Client: The target is the NHL repeat-containing protein from Didymodactylos carnosus.

Target sequence: MIVTTNLSLPTGIFVDQCDTIYVAAFAQYFIIKFTKNNSTGIIVTGIPGEPGSDMNHLWFPHDVILDPYGNLYIADSSNRRIQRLSAKDGLMETIVDDGGSASEHLDSSF

Starting minibinder: MSDRERVEELYEEIRRLAREGFANYLELAAKGTAEAAREFARRNLVLIERQIGYYREIIEIARRIGDERTLRDAEQALKEARIAAEYYRENA

Predicted starting complex, target first:
């Protein structure tokens, strides 16, 4: 998939140590990456055009970052959660959730 | 239809409009022209404004029935949808 600046609303961009660019396609509900010297993107997570609340979907993902181990952290804003995609095994988990517990409310956190 | 069923129906409509918005992206992204960018913005502005209307209705229902989780989620999504609408409006 080719993403142009005139046709997308990227709200979060992260560049890792290998010059891989991670982009939160905010209004299209997915995360995409572009490796060095390759303009063809690879969808990392989210189903394009399909906002949702399960582990395979995102809803207005606002931002994306990586930690030093390559784990991906996604601010899945309209689901009011932070999702972590493990570099080791590819498993998605919710690490922050405003899910009704007082100790877990992070509704404006990024 | 119950209030909760209506909320579910409104979210289904929002998802349908979101899929249509991505179909517009697929149709127009490869062209890479200012004309395609304006057409994309014009089409998707219509779609996001309809979604904004549905989010507002979800918020009204959520307040009425005291569903705090739905209320907070829909208010956040409305805020984000308005950001998208402003982007499309500026580029139409």

Consultant: Every structure and binding outcome discussed here is a computational prediction, not a measurement.

Client: Trial 1 gives the binder F22M, R72E, Q76R and A81Y. In helix 1, F22 rests against target M1, Q28, P48 and G49. In helix 3, R72 lies near the like-charged target R80, Q76 meets target S78, and A81 meets target F60. What happens?

Consultant: Predicted affinity decreases sharply, and no reliable bound arrangement emerges. Losing an aromatic ring or crowding target F60 may outweigh any relief of charge repulsion, but the effects cannot be separated.

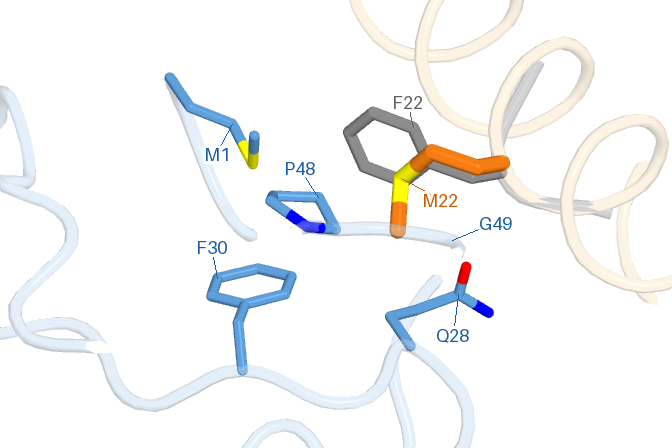
F22M overlaid on the parent's pose near target M1, Q28, P48 and G49, with the old side chain gray, the new one orange and target residues blue. These views use one predicted model apiece and draw its polar contacts as dashes; some don't hold up in repeat predictions, and the text doesn't count them.

Client: Trial 2 makes A18F, R19L, R69Q and A81G. A18 contacts target Y29 and P51, while R19 lies against target E50 and shares a backbone hydrogen bond with target G49. R69 grazes target G99, and A81 touches target F60.

Consultant: Computed binding goes far down, leaving the binder's placement uncertain. Phenylalanine might be too large at 18, and glycine could loosen helix 3.

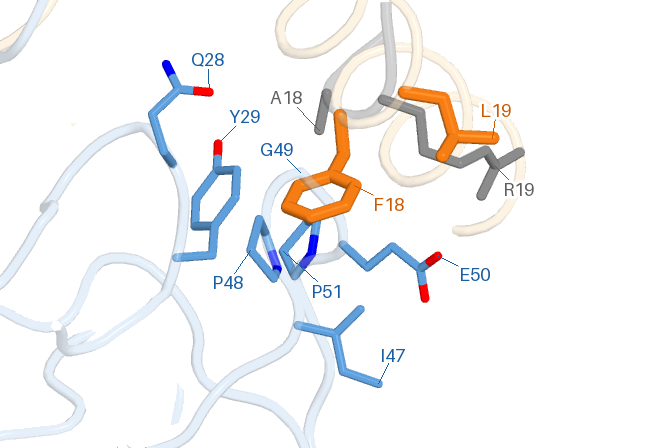
A18F and R19L overlaid on the parent's pose, beside target Y29, G49, E50 and P51.

Client: Trial 3 combines A18L, R19E, A37S and E80A. A18 and R19 face the target's G49 to P51 loop, and A37 in helix 2 brushes target L7. E80 in helix 3 contacts target F26 and F60 and hydrogen bonds to target H62.

Consultant: The modelled interface deteriorates severely, with no dependable contacts to inspect. Plausibly, E19 repels target E50, or alanine gives up too much of what E80 supplies.

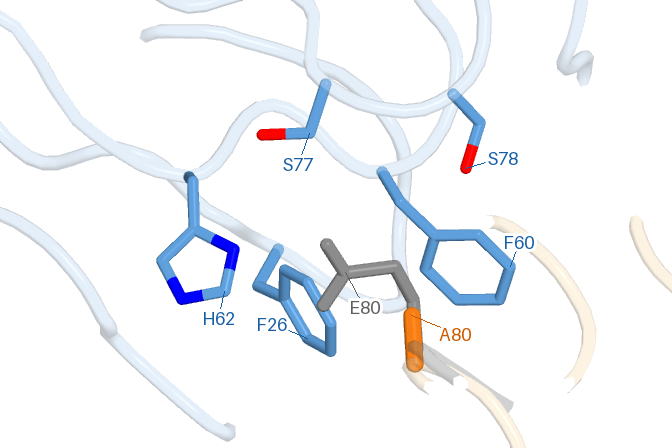
E80A overlaid on the parent's pose, with target F26, F60 and H62.

Client: Trial 4 is Y87Q alone. Y87, in helix 3, leans on target L9. How does it fare?

Consultant: Predicted affinity decreases. Q87 still reaches target L9, and binder Y88 joins it, but a polar amide probably covers that leucine less well than an aromatic ring.

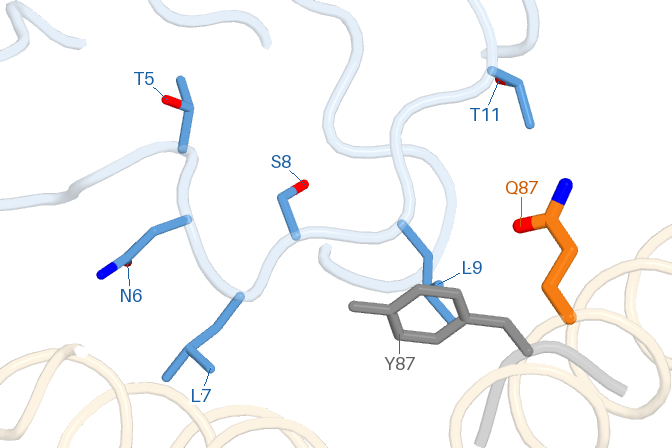
Y87Q with target L7, S8, L9 and T11.

Client: Trial 5 brings I14F, F40Y, I83L and A84G. I14 in helix 1 has no consistent target contact, and F40 in helix 2 meets target L7. In helix 3, I83 contacts target F26, and A84 skims target L9, F26 and A27.

Consultant: Computed binding goes down steeply, and the binder has no convincing position. Extra bulk at 14 or glycine at 84 could disturb its helices, though neither is tested alone.

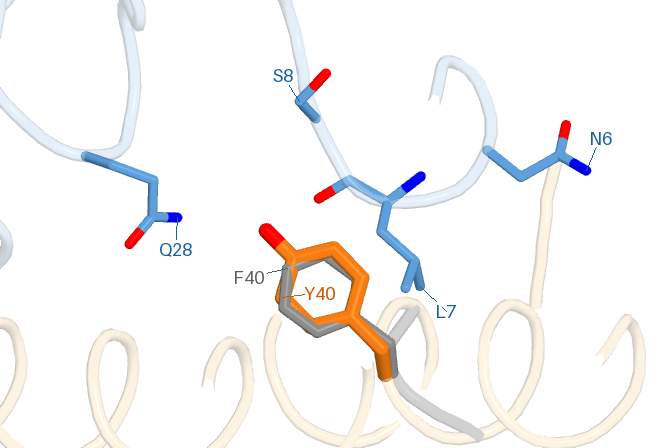
F40Y overlaid on the parent's pose, near target L7, S8 and Q28.

Client: Trial 6 is Y25F, in helix 1, where the tyrosine sits against target V3 and L7.

Consultant: Predicted affinity decreases greatly, and the docking becomes uncertain. Only a hydroxyl is removed, and the parent's contacts do not explain so large an effect.

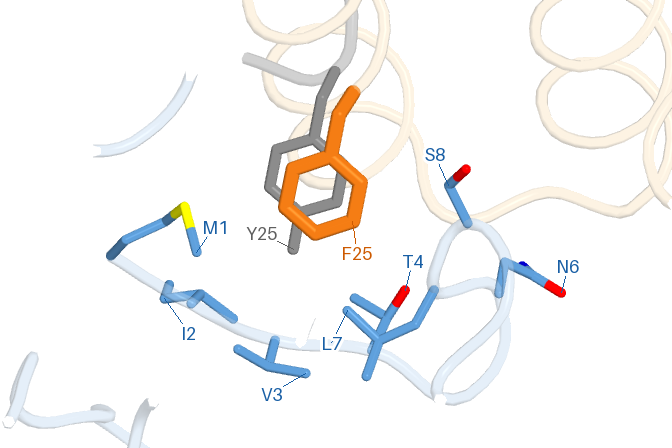
Y25F with target V3, N6 and L7.

Client: Trial 7 makes R15E, F22V, R69N and D73N. R15 in helix 1 lightly touches target G49, P51 and W59, F22 covers the patch around target P48, and R69 grazes target G99. D73 in helix 3 forms a salt bridge with target R80.

Consultant: The modelled interface deteriorates badly, yielding no trustworthy complex. Asparagine cannot keep the salt bridge, and valine covers less surface than phenylalanine, so either might contribute.

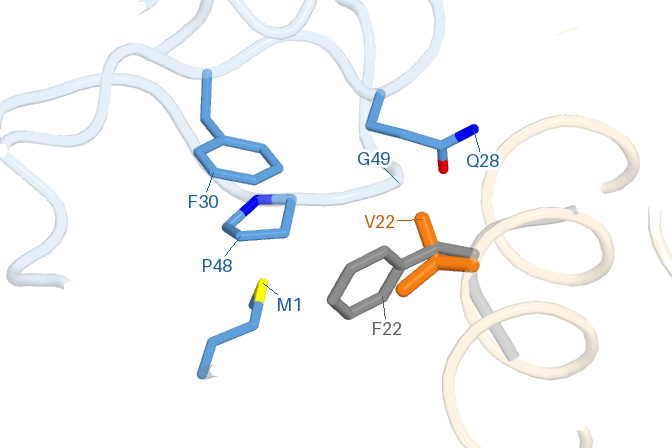
F22V overlaid on the parent's pose, among target M1, Q28, P48 and G49.

Client: What about trial 8, with F22Y, R69E, A81S and Y87F? The old residues touch, respectively, the target's P48 patch, G99 (faintly), F60 and L9.

Consultant: Computed binding goes down a long way, without a settled placement. A polar serine may suit target F60 poorly, but no single mutation can take the blame.

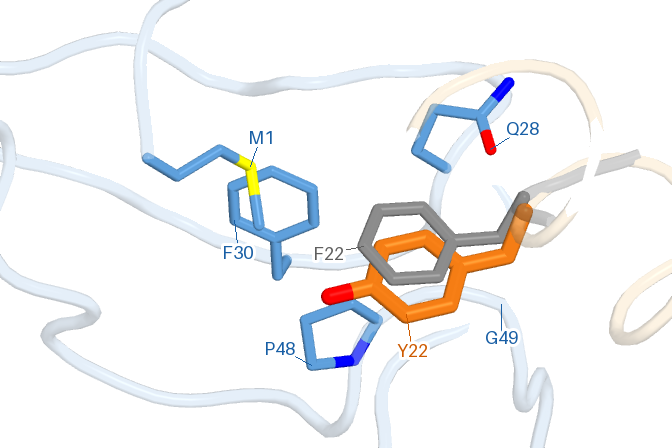
F22Y overlaid on the parent's pose, near target M1, Q28, P48 and G49.

Client: Trial 9 is A37R, at the helix 2 alanine that just reaches target L7.

Consultant: Predicted affinity decreases. R37 makes no lasting contact with the target, which suggests that a long, charged side chain finds no partner here.

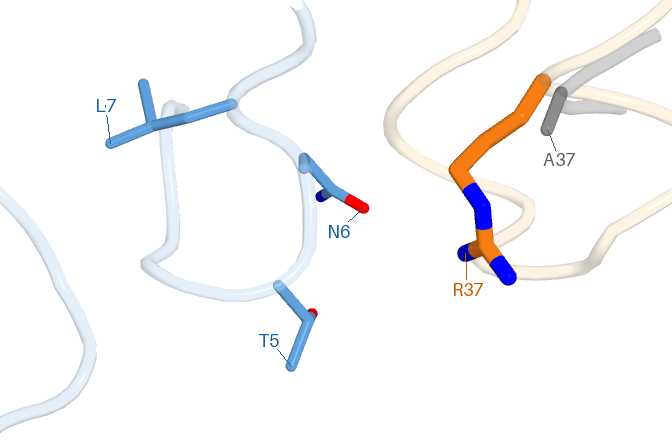
A37R with target T5, N6 and L7.

Client: Trial 10 combines A18S, F40W, A84L and Y87E. A18 meets target Y29 and P51, F40 meets target L7, A84 skims target L9, F26 and A27, and Y87 rests on target L9.

Consultant: The modelled interface deteriorates drastically, and its contacts cannot be read with confidence. Added bulk at 40 and 84, or a charge beside target L9, could be responsible.

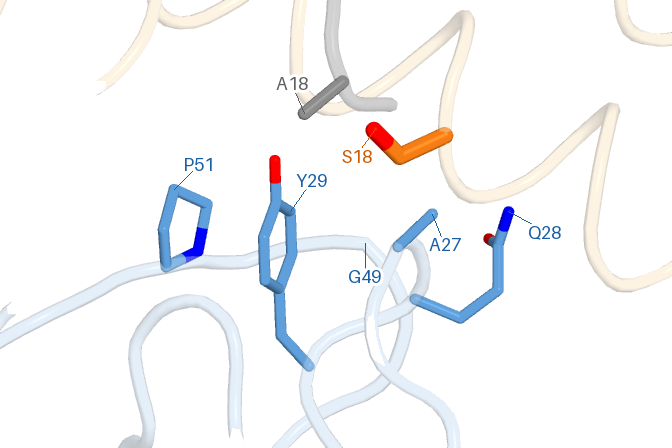
A18S with target Q28, Y29 and P51.

Client: Trial 11 takes F22Y by itself. The parent is still the starting design, with F22 against target M1, Q28, P48 and G49.

Consultant: Predicted affinity increases, and this becomes the parent. Y22 keeps target Q28, P48 and G49 but leaves target M1. A ring with a polar tip may suit this partly polar loop surface, although no new hydrogen bond explains the gain. The loss in trial 8 therefore probably involves its other mutations.

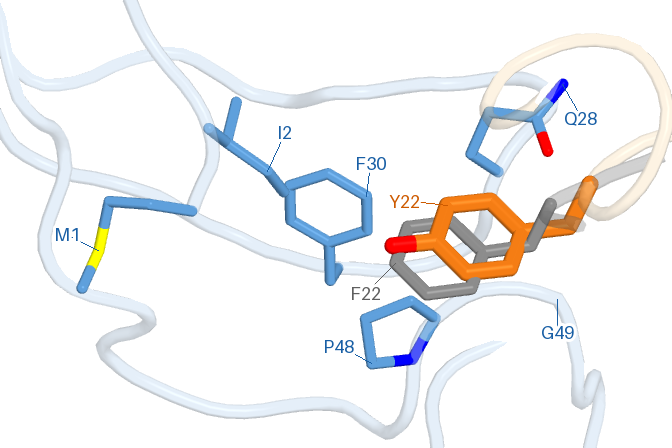
F22Y with target M1, Q28, P48 and G49.

Client: Trial 12 makes A18G, Y25F, A29Q and E80D. In this parent's helix 1, A18 contacts target Y29 and P51, Y25 contacts target N6 and L7, and A29 meets target N6. E80 lies against target F26, F60 and S77 and hydrogen bonds to target H62.

Consultant: Computed binding goes up, and all four mutations pass into the parent. G18 only grazes target Q28 and G49, F25 rests on target L7, S8 and Q28, and Q29 brushes target N6 and L7. D80 keeps target F26 and F60 while switching its hydrogen bonding to target S77 and S78. Hydrogen bonds also appear from binder Y22's backbone to target Q28, binder Q76 to target S77, and binder Y88 to target S8.

The shorter residues at 18 and 80 may let the binder settle differently, but credit belongs to the set. Y25F, costly alone in trial 6, seems to depend on its surroundings.

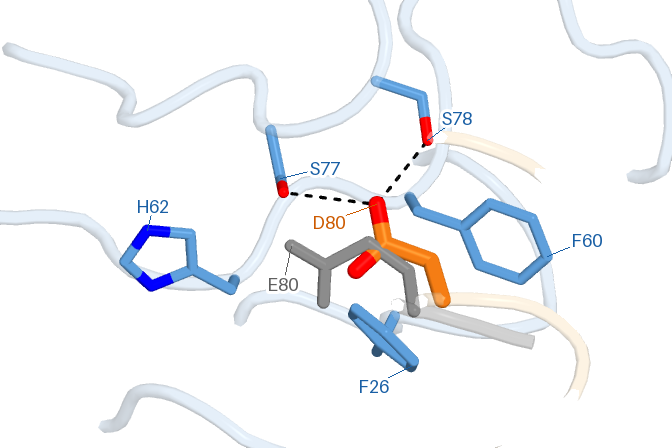
E80D with target F26, F60, H62, S77 and S78.

Client: Trial 13 is Y55W. This helix 2 tyrosine both presses against target W59 and hydrogen bonds to it.

Consultant: There is a large decrease in predicted affinity. W55 still touches target W59, but the hydrogen bond is gone. Tyrosine's hydroxyl probably provides something a bigger ring cannot replace.

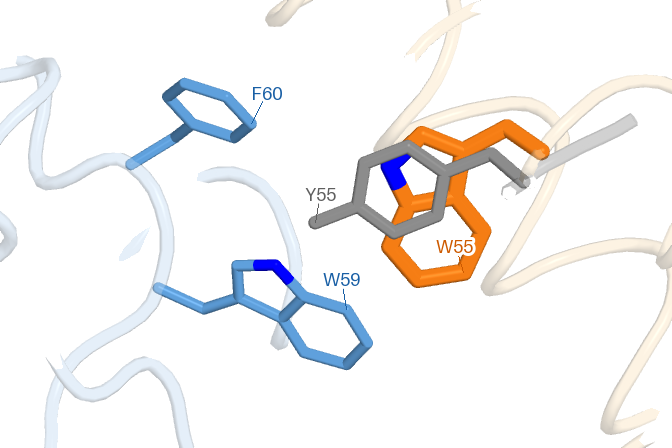
Y55W with target W59 and F60.

Client: Trial 14 is R69K, in helix 3. In this parent, R69 sits close to the positive charge of target R80.

Consultant: Computed binding is about the same, so the parent stays. K69 remains near target R80, presumably preserving any repulsion, and binder Y88 loses its hydrogen bond to target S8.

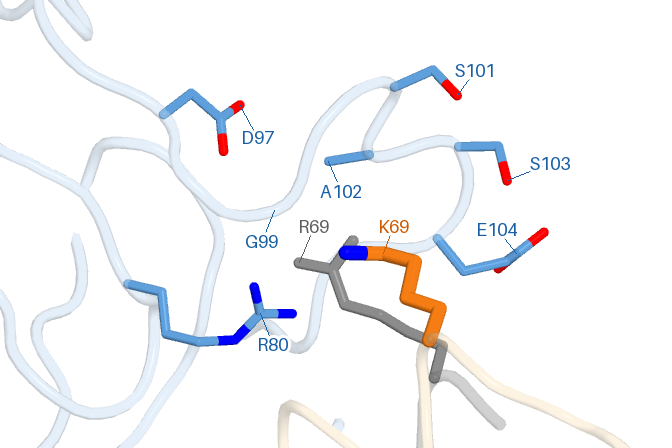
R69K with target R80, D97 and G99.

Client: Trial 15 brings Y11F, D80W, A81Y and I83Y. Y11 in helix 1 contacts target W59. D80 touches target F26 and F60 and bonds to target S77 and S78, while A81 meets target F60 and I83 meets target F26.

Consultant: The modelled interface deteriorates severely, and no credible docking remains. Three large rings probably overcrowd this face of helix 3, and the aspartate's polar contacts are sacrificed too. Their separate costs are unknown.

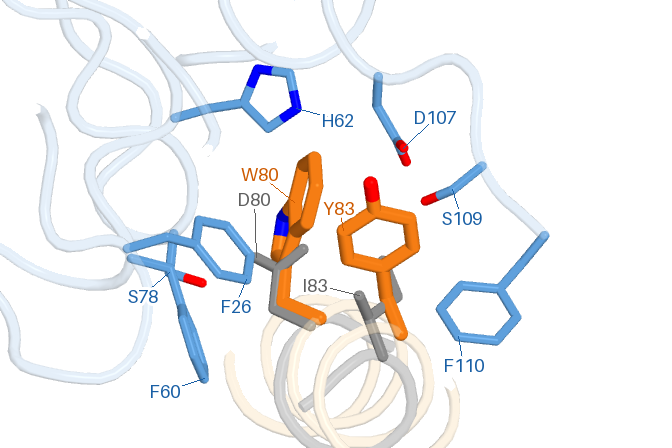
D80W and I83Y overlaid on the parent's pose, near target F26, F60, H62 and S78.

Client: Trial 16 is N44S, at a helix 2 residue in marginal contact with target Q28.

Consultant: Predicted affinity is essentially unchanged, and the mutation is not kept. S44 has no persistent target contact. Target Q28 also loses binder Y22's backbone hydrogen bond and its contact with binder F25, suggesting these are dispensable.

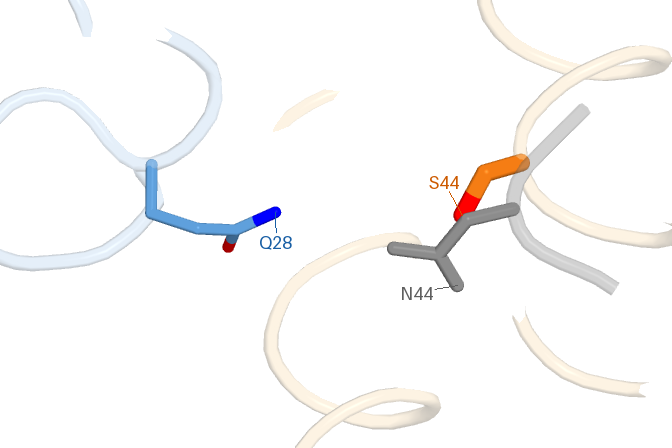
N44S with target Q28.

Client: Trial 17 is A84W. The alanine lightly touches target L9, F26, A27 and F60. What follows?

Consultant: Computed binding goes down sharply. W84 presses on those same residues, but binder F25 loses target L7, binder F40 loses target S8, and binder I83 loses target F26. The tryptophan seems to act as a wedge, making local contact at its neighbors' expense.

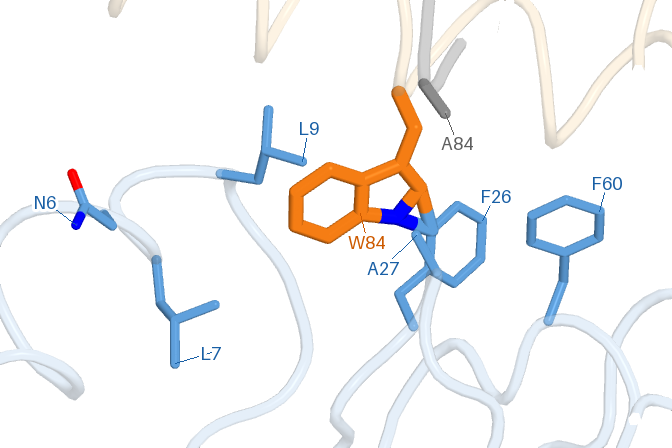
A84W with target L9, F26, A27 and F60.

Client: Trial 18 takes F40Y alone. In this parent, F40 lies against target S8.

Consultant: The modelled interface holds roughly level, so the parent keeps F40. Y40 still touches target S8 and hydrogen bonds to it and to target Q28, while binder Y88 and Y22 lose their bonds to those residues. It looks like an exchange of partners with little net benefit.

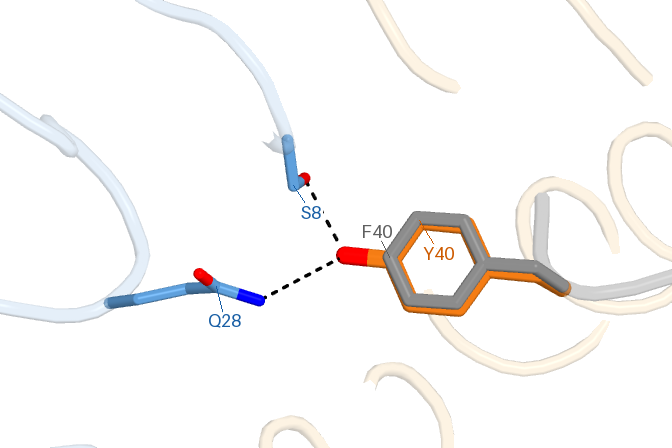
F40Y with target S8 and Q28.

Client: Trial 19 is A77H, in helix 3, where the alanine contacts target W59.

Consultant: The modelled interface improves, and A77H is carried forward. H77 keeps target W59 and adds both contact and a hydrogen bond with target S78. Binder R72's backbone now bonds to target R80, and binder Y88 trades target S8 for target Q28, while binder Q76 and D80 lose their bonds to target S77. Histidine probably fits because its polar ring can serve both a tryptophan and a serine.

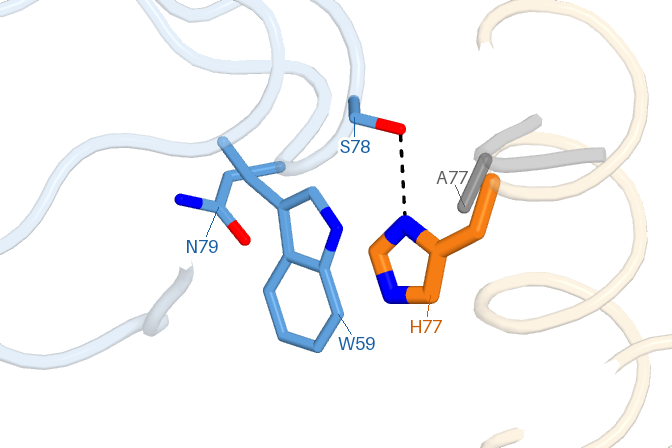
A77H with target W59, S78 and N79.

Client: Which design is best overall?

Consultant: The one from trial 19, carrying A18G, F22Y, Y25F, A29Q, A77H and E80D. Its predicted affinity is far above the starting design's, and its interface is modelled with confidence.

Final sequence: MSDRERVEELYEEIRRLGREGYANFLELQAKGTAEAAREFARRNLVLIERQIGYYREIIEIARRIGDERTLRDAEQHLKDARIAAEYYRENA

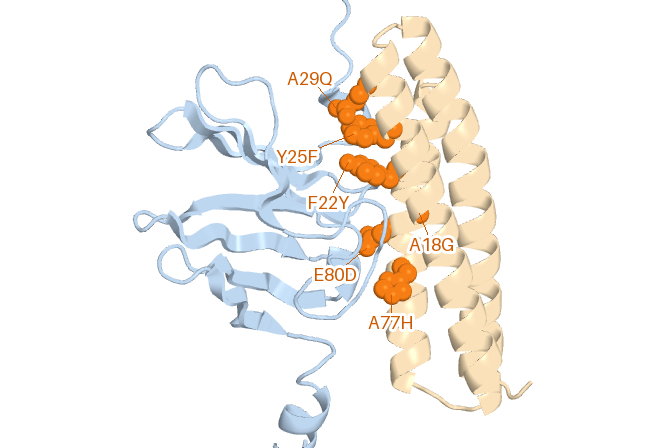
The whole final complex, with the target pale blue, the binder pale orange and side chains that differ from the start as orange spheres.

Client: What does this target want from a binder?

Consultant: The predictions favor aromatic side chains at several binder positions: Y22 on target P48 and G49, Y87 on target L9, and Y55 hydrogen bonding to target W59. Binder Y11 also covers target W59, and binder F25 covers target L7, although F25 is supported only alongside G18, Y22, Q29 and D80.

Along helix 3, they favor side chains that combine packing with hydrogen bonding. H77 touches target W59, D80 touches target F26 and F60, and both bond to target S78. Binder I83 stays on target F26, and salt bridges join binder R19 to target E50 and binder D73 to target R80, though none of these three is tested alone.

They disfavor tryptophan at binder positions 55 and 84, glutamine at 87 and arginine at 37. Alanine looks safest at 81 and 84, where helix 3 approaches the target's phenylalanines, although the evidence at 81 comes only from combined mutations. Above all, the predictions argue against bulk that gains a local contact by displacing its neighbors.